How does a small protein grip a surface made largely of loops, where aromatic rings lie among charges of both signs? It has to cover the rings while finding partners for the polar groups it buries. Here that surface belongs to a prolyl 4-hydroxylase alpha subunit domain-containing protein from Gammaproteobacteria.

Target sequence: MTYEATHSVSIDNKPLWVFDGLCSSQEAQGIFNGLEVSAFKRNEIARPDTKEFRHWAVNLSGEQIQSLPVYNRAISAVQALTGKTYKAYRGYVNHASFGDMLFTHTDCMPGADELTVLVYISPTWDIEWGGETMFFNEHDDCLFACTPKPGRVSIFHGAIKHVGRPPNRICYTPRYTLAFKLELTS

Starting minibinder, 89 residues: MEIDFDKVLDFIEEAAERGWLIEEEKEFARKAFQALKDGESLFEKERFSESYIKAKNIVRQALSEYYRLLDRGEIEEDITANVVDILNR

The predicted pose of the binder on its target:
């Protein structure tokens, strides 16, 4: 099975891909329903200097990650694009709503061979709600903004600086982002 | 096991008094949780409804404001654990 990226972007010679074929709306709705009854905790921060602005998250077990078809499809898509095999060493979901404060960060060192997968789980998304994931170059110019369309998947090198912007105050739907942190296995 | 919705309803009133909710948000969230408390809505049927999801999101945002005060030491008492537990159901 070959998956085609909707967008393919290079930022500071690091890859960023967007896929719209890895997670159906039905699969996204199922994950959303599970998240609505999950034990979210307000204990995540973007950086040590942002500790007053913790955000809500829930961790996934290795078994939960491996049970998700979107995870296995993302691994296959990455293998097809890179010729390399990756696996998740961490999975979690962030919950963001209007009024939250979210901050820029990177997920790994520039020399690490790590990828981050983000899956957008909200059942619908209105463009007026905002909530884009913004990706920056080394000069802090935003070079790509990913609209959080339901079931959309972004896959990018973990050293790309990024932030998920919270939705504005006309959006009362939670912005769920399911994340897998991938490391090279071969 | 019975859910004590008064914990959420009390918190909604406090959040409104602190100015964290606009009137439309306060009334929407209050009505949703009051209906559950009064037995006019069945929790197992409502937990995935659009109305309840909205009410929970409004309350969770107000909880984030409360936690910011706790983190800064401006409030000493943490009254949120019961509210968080209810929202996670």

All structures and binding changes are computed predictions, not measurements. Each round mutates the baseline, the best binder so far. Residues belong to the binder unless marked as the target's.

## Round 1

Tighter or looser binding after Arg60Gly and Asp71Gln?

Prediction: Much looser. In the baseline's helix 4, Arg60 rests on target Trp56 and His95, while Asp71 forms salt bridges with target Arg42 and Arg54. The variant cannot be placed reliably. Lost packing, lost charge or glycine's weakening of the helix could each contribute.

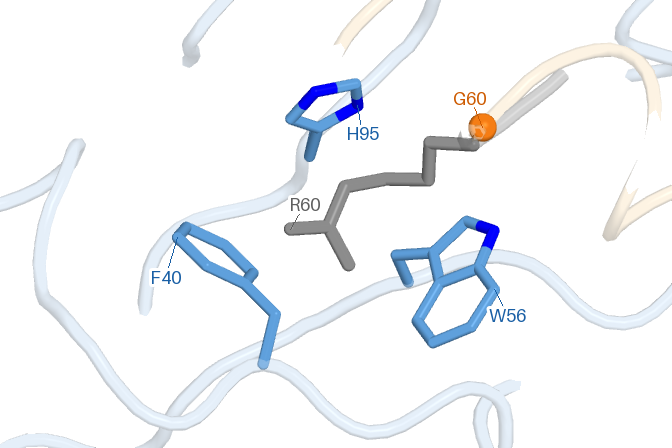
Arg60Gly overlaid on the baseline pose near target Phe40, Trp56 and His95, with the old side chain gray, the new orange and target residues blue. These views use one predicted model apiece and draw its polar contacts as dashes; the text counts only contacts that most of the models share.

## Round 2

Is complex formation favoured or disfavoured by Gln61Glu and Ser64Arg?

Prediction: Strongly disfavoured. On helix 4, Gln61 lies against target Phe98 and Gly99, and Ser64 hydrogen-bonds to target Trp56. Arginine may be too large for serine's space, but without a dependable model of the variant, the cause stays open.

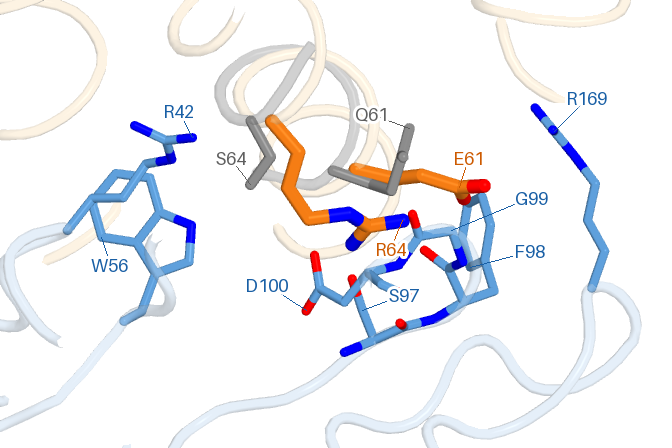
Ser64Arg and Gln61Glu overlaid on the baseline pose near target Trp56, Phe98 and Asp100.

## Round 3

Does the variant with Trp20Phe and Arg60Glu retain less affinity than the baseline?

Prediction: Yes, far less. Loop residue Trp20 normally hydrogen-bonds through its backbone to target Arg169, but no convincing complex emerges here. Glutamate may cover target Trp56 and His95 less well than the longer Arg60, though neither mutation is tested alone.

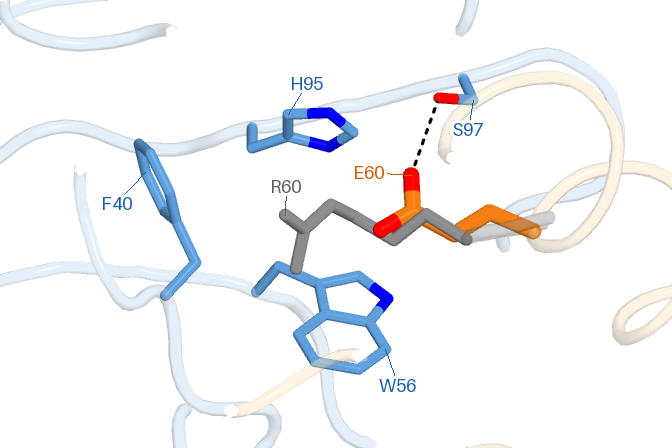
Arg60Glu beside target Phe40, Trp56 and His95.

## Round 4

Suppose Phe48Tyr and Lys54Arg are present. Does this become a poorer binder?

Prediction: Yes, a much poorer one. Loop residue 48 keeps target Asn33 and Glu36 but loses target Val37, while residue 54 in helix 4 still meets target Tyr172. Glu25 loses its hold on that tyrosine, and Trp20 its backbone bond, suggesting that even conservative swaps can shift the fit.

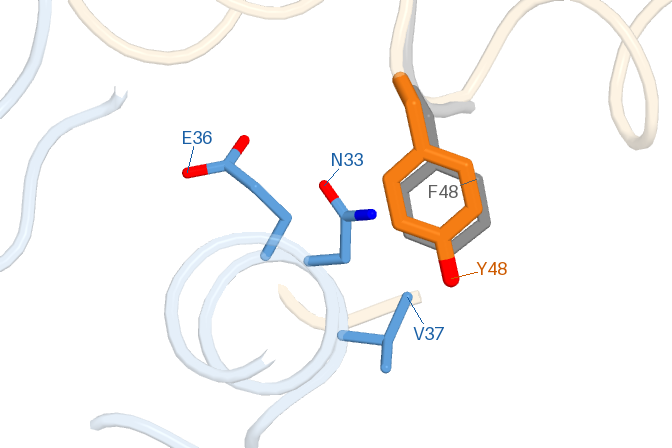
Phe48Tyr beside target Asn33, Glu36 and Val37.

## Round 5

Does the variant with Ile22Leu and Gln61Arg outperform the baseline in binding?

Prediction: Yes, it does. Arg61 keeps target Phe98, adds packing on target Arg169 and Tyr172, and hydrogen-bonds to the backbone of target Arg169 and Cys171. These gains plausibly outweigh bringing two positive charges together. Loop residue Leu22 settles against target Arg169, which isoleucine only grazes. Ser64 gains a hydrogen bond to target Asp100, while Asn57 loses target Pro174 and its bond to the backbone of target Tyr172. Both mutations carry forward.

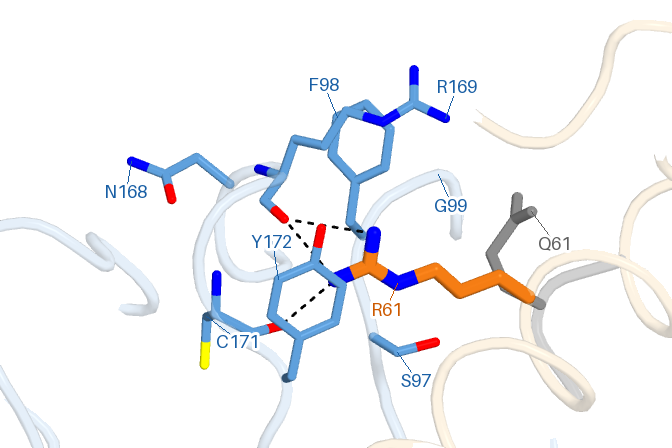
Gln61Arg among target Phe98, Arg169, Cys171 and Tyr172.

## Round 6

Tighter or looser binding after Glu25Lys and Ser64Ala?

Prediction: Much looser. Glu25, in helix 2, pairs with target Arg169 and hydrogen-bonds to target Tyr172, while Ser64 bonds to target Trp56 and Asp100. The variant's placement is uncertain, but the reversed charge and missing hydroxyl are both plausible costs.

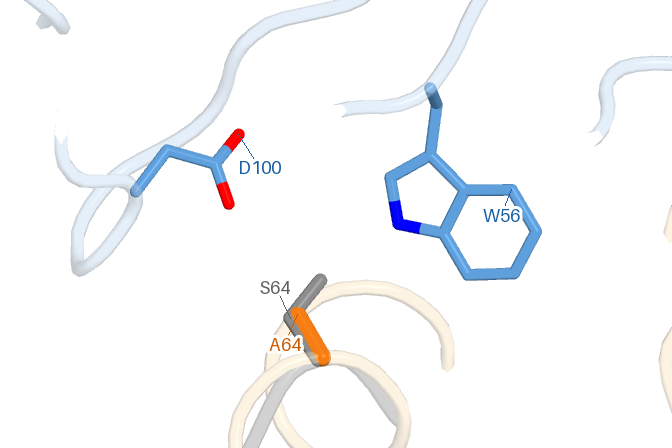
Ser64Ala overlaid on the baseline pose near target Trp56 and Asp100.

## Round 7

Is complex formation favoured or disfavoured by Leu21Val and Glu25Lys?

Prediction: Strongly disfavoured. Lys25 still touches target Tyr172 but loses glutamate's salt bridge and hydrogen bond. Loop residue 21 gives up a faint contact with target Arg169, Trp20 and Leu22 also release that arginine, and Arg60 leaves target Trp56. Charge reversal seems the likelier cause.

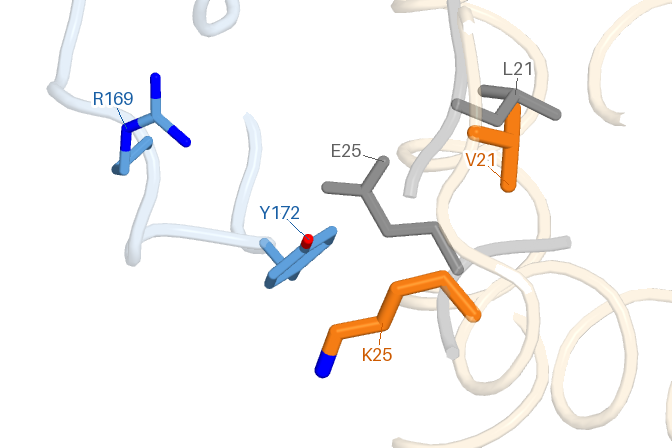
Glu25Lys and Leu21Val with target Arg169 and Tyr172.

## Round 8

Does the variant with Phe48Thr and Asp71Glu retain less affinity than the baseline?

Prediction: No, about the same. Thr48 loses phenylalanine's packing, and Ser64 its bond to target Asp100. However, the longer Glu71 pairs with target Arg42 and Arg54, whereas Asp71 in this baseline reaches only the former. Gains and losses may cancel, and neither mutation is kept.

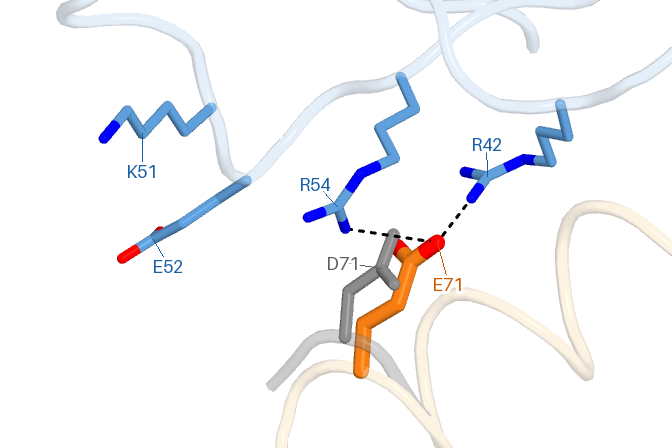
Asp71Glu beside target Arg42 and Arg54.

## Round 9

Suppose Arg47Lys and Arg68Tyr are present. Does this become a poorer binder?

Prediction: No, a better one. Lys47, in helix 3, rests on target Val37, which arginine hardly reaches. In helix 4, residue 68 trades a hydrogen bond to the backbone of target Gly99 for packing against target Phe53. Either added nonpolar contact could help, and both mutations join the baseline.

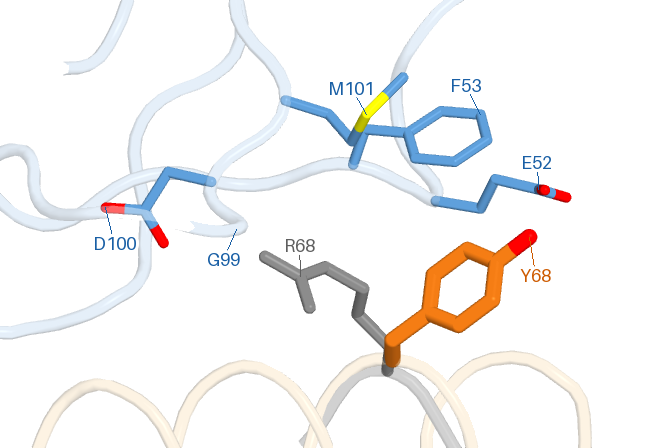
Arg68Tyr near target Phe53 and Gly99.

## Round 10

Does the variant with Ile53Met and Ser64Asn outperform the baseline in binding?

Prediction: No, it underperforms. Met53, in helix 4, keeps target Phe32 and adds target Thr173 and Pro174, and Asn64 retains serine's hydrogen-bond partners. Apart from Phe48 leaving target Glu36, the contacts offer little explanation.

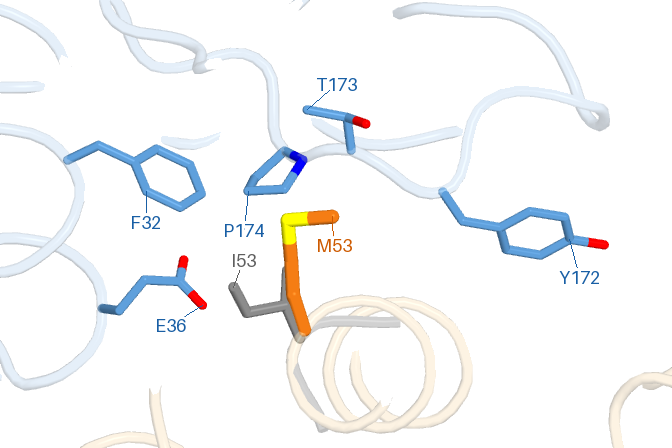
Ile53Met beside target Phe32, Thr173 and Pro174.

## Round 11

Tighter or looser binding after Glu25Tyr and Arg61Ala?

Prediction: Looser. Ala61 keeps only target Phe98, and target Arg169 loses both its salt bridge and its contact with binder Leu22. Tyr25 lies against target Phe98 and Tyr172 and bonds to the backbone of target Arg169. That, with new contacts from binder Phe28, Ile53 and Asn57, may partly compensate.

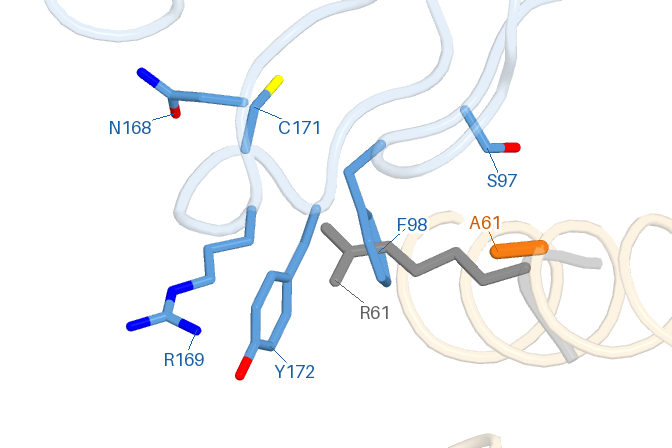
Arg61Ala near target Phe98, Arg169 and Tyr172.

## Round 12

Is complex formation favoured or disfavoured by Leu22Asp and Lys54Trp?

Prediction: Disfavoured. Despite its complementary charge, Asp22 loses leucine's contact with target Arg169. Trp54 touches target Tyr172 as lysine does, and Asn57 regains its bond to that residue's backbone. Lost nonpolar packing at 22 or lost charge at 54 could be responsible.

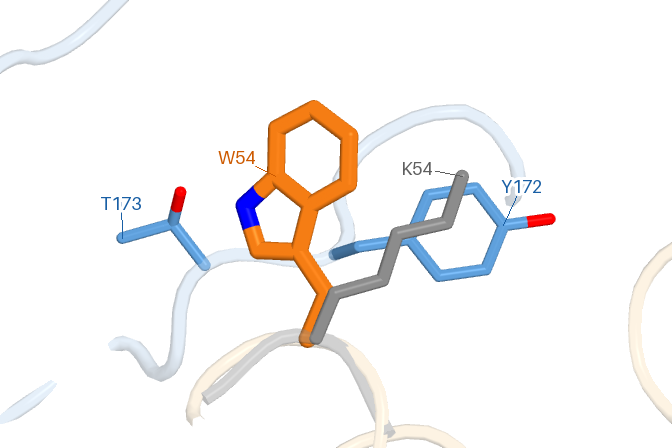
Lys54Trp beside target Tyr172 and Thr173.

## Round 13

Does the variant with Arg61Lys and Val84Tyr retain less affinity than the baseline?

Prediction: Yes, far less. Lys61 lacks arginine's forked hydrogen-bonding tip and loses the bond to target Cys171, while target Arg169 loses Leu22's packing and Glu25's salt bridge. In helix 5, Tyr84 keeps target Trp56 and adds target Phe40, but Arg60 leaves the tryptophan, perhaps crowded out.

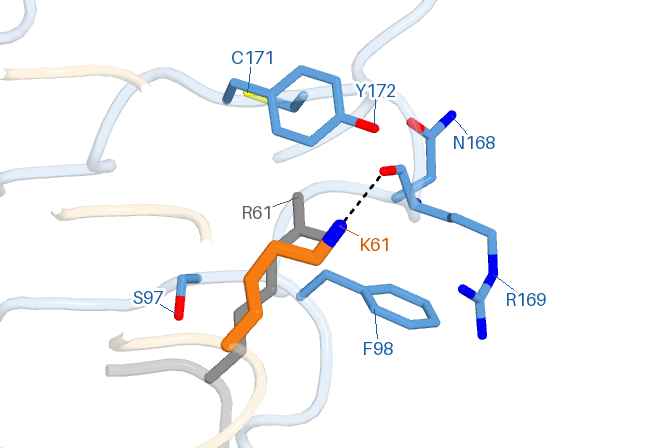
Arg61Lys among target Phe98, Arg169, Cys171 and Tyr172.

## Round 14

Suppose Leu22Ile and Glu25Ala are present. Does this become a poorer binder?

Prediction: Yes, a much poorer one. Both baseline residues contact target Arg169, and the variant finds no trustworthy placement. Since the starting design accommodates Ile22, suspicion falls mainly on the missing Glu25 carboxylate.

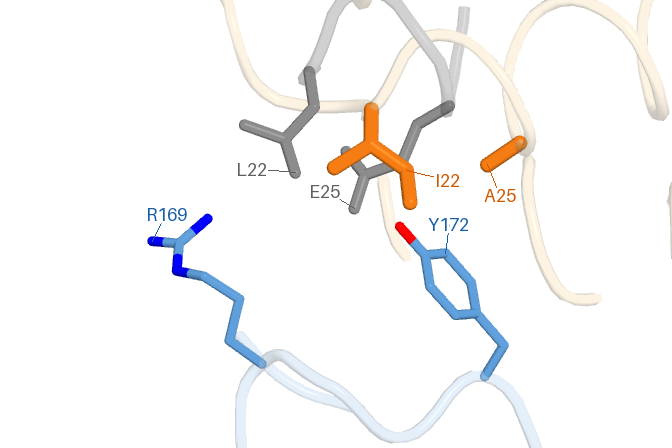
Glu25Ala and Leu22Ile with target Arg169 and Tyr172.

## Round 15

Does the variant with Lys54Glu and Arg89Glu outperform the baseline in binding?

Prediction: No, it falls far short. In the baseline, Lys54 lies on target Tyr172, and the terminal Arg89 just brushes target Val37. The double charge reversal yields no reliable complex, which these modest contacts do not readily explain.

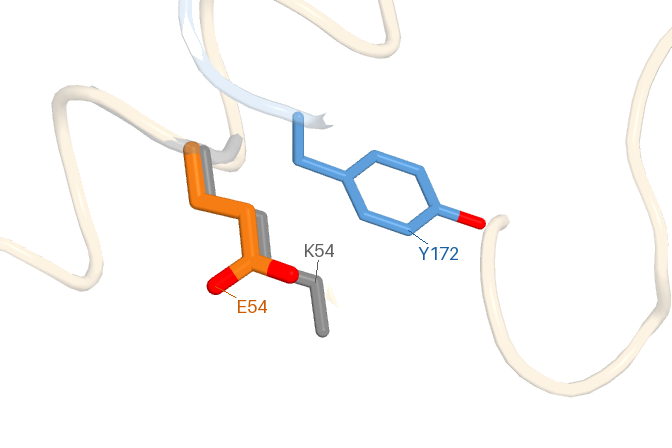
Lys54Glu overlaid on the baseline pose beside target Tyr172.

## Round 16

Tighter or looser binding after Asn88Val and Arg89Glu?

Prediction: Looser. In helix 5, Asn88 touches target Ser38 and Ala39 and hydrogen-bonds to the backbone of target Phe40, whereas valine keeps only the alanine. Glu89 makes no lasting contact, Lys47 leaves target Val37, and Phe48 leaves target Asn33. The lost amide plausibly contributes.

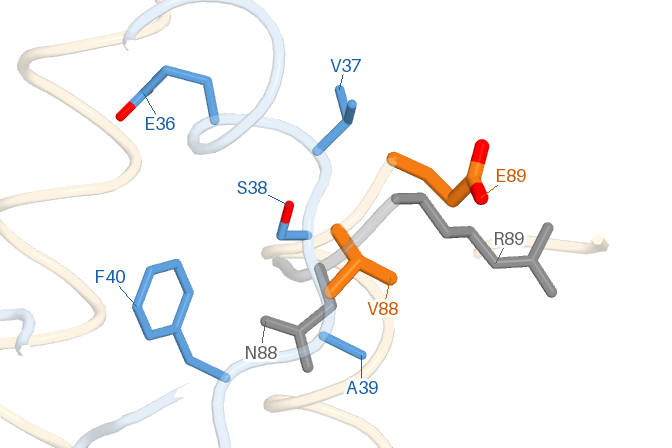
Asn88Val and Arg89Glu near target Val37, Ser38, Ala39 and Phe40.

## Round 17

Is complex formation favoured or disfavoured by Phe48His and Lys54Val?

Prediction: Disfavoured. His48 keeps target Asn33 but loses target Glu36 and Val37, while Val54 still meets target Tyr172. Round 8 tolerates losing Phe48, albeit with possible compensation, so replacing Lys54 may be the costlier change.

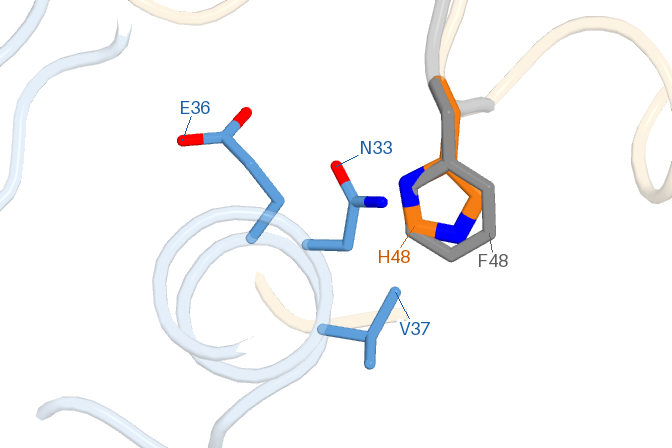
Phe48His beside target Asn33, Glu36 and Val37.

## Round 18

Does the variant with Asn57Val and Thr80Tyr retain less affinity than the baseline?

Prediction: No, it holds more. In helix 4, Asn57 touches target Tyr172 without hydrogen-bonding to it, and valine extends that packing to target Thr173 and Pro174. Asn88 also gains packing on target Phe40. Loop residue 80 has no persistent target contact before or after, so nonpolar Val57 is the likelier contributor. Both mutations are kept.

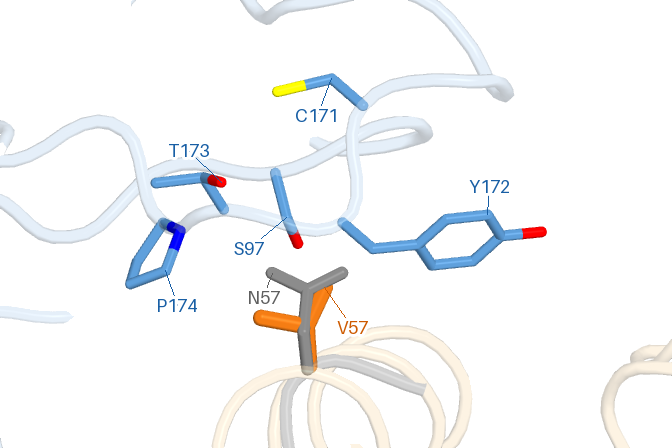
Asn57Val beside target Tyr172, Thr173 and Pro174.

## What this target wants

The best design combines Ile22Leu, Arg47Lys, Asn57Val, Gln61Arg, Arg68Tyr and Thr80Tyr, and is predicted to bind far better than the start.

Final sequence: MEIDFDKVLDFIEEAAERGWLLEEEKEFARKAFQALKDGESLFEKEKFSESYIKAKVIVRRALSEYYYLLDRGEIEEDIYANVVDILNR

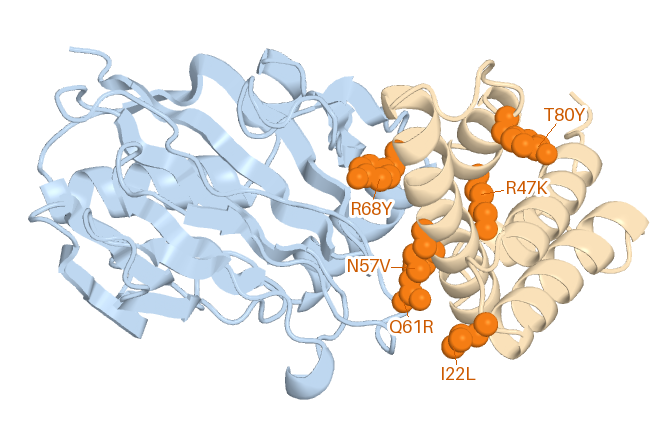
The final complex, with the target pale blue, the binder pale orange and side chains that differ from the start as orange spheres.

Because mutations come in pairs, individual preferences are inferences. The predictions favour an interface carried by helix 4, with compact nonpolar Val57 against target Tyr172 through Pro174, Arg61 bonding to the target's backbone, and aromatic Tyr68 on target Phe53. Around target Trp56, they favour long Arg60, small polar Ser64 and compact Val84. They also favour acids at binder positions 25 and 71 facing target arginines, leucine at 22, lysines at 47 and 54, and an amide at 88.

They argue against removing Glu25's charge, shortening Arg60 or Arg61, replacing Lys54, and enlarging residues 64 or 84. Added contacts alone do not ensure better predicted binding, and the favoured designs add packing while preserving the interactions around target Arg169, Tyr172 and Trp56.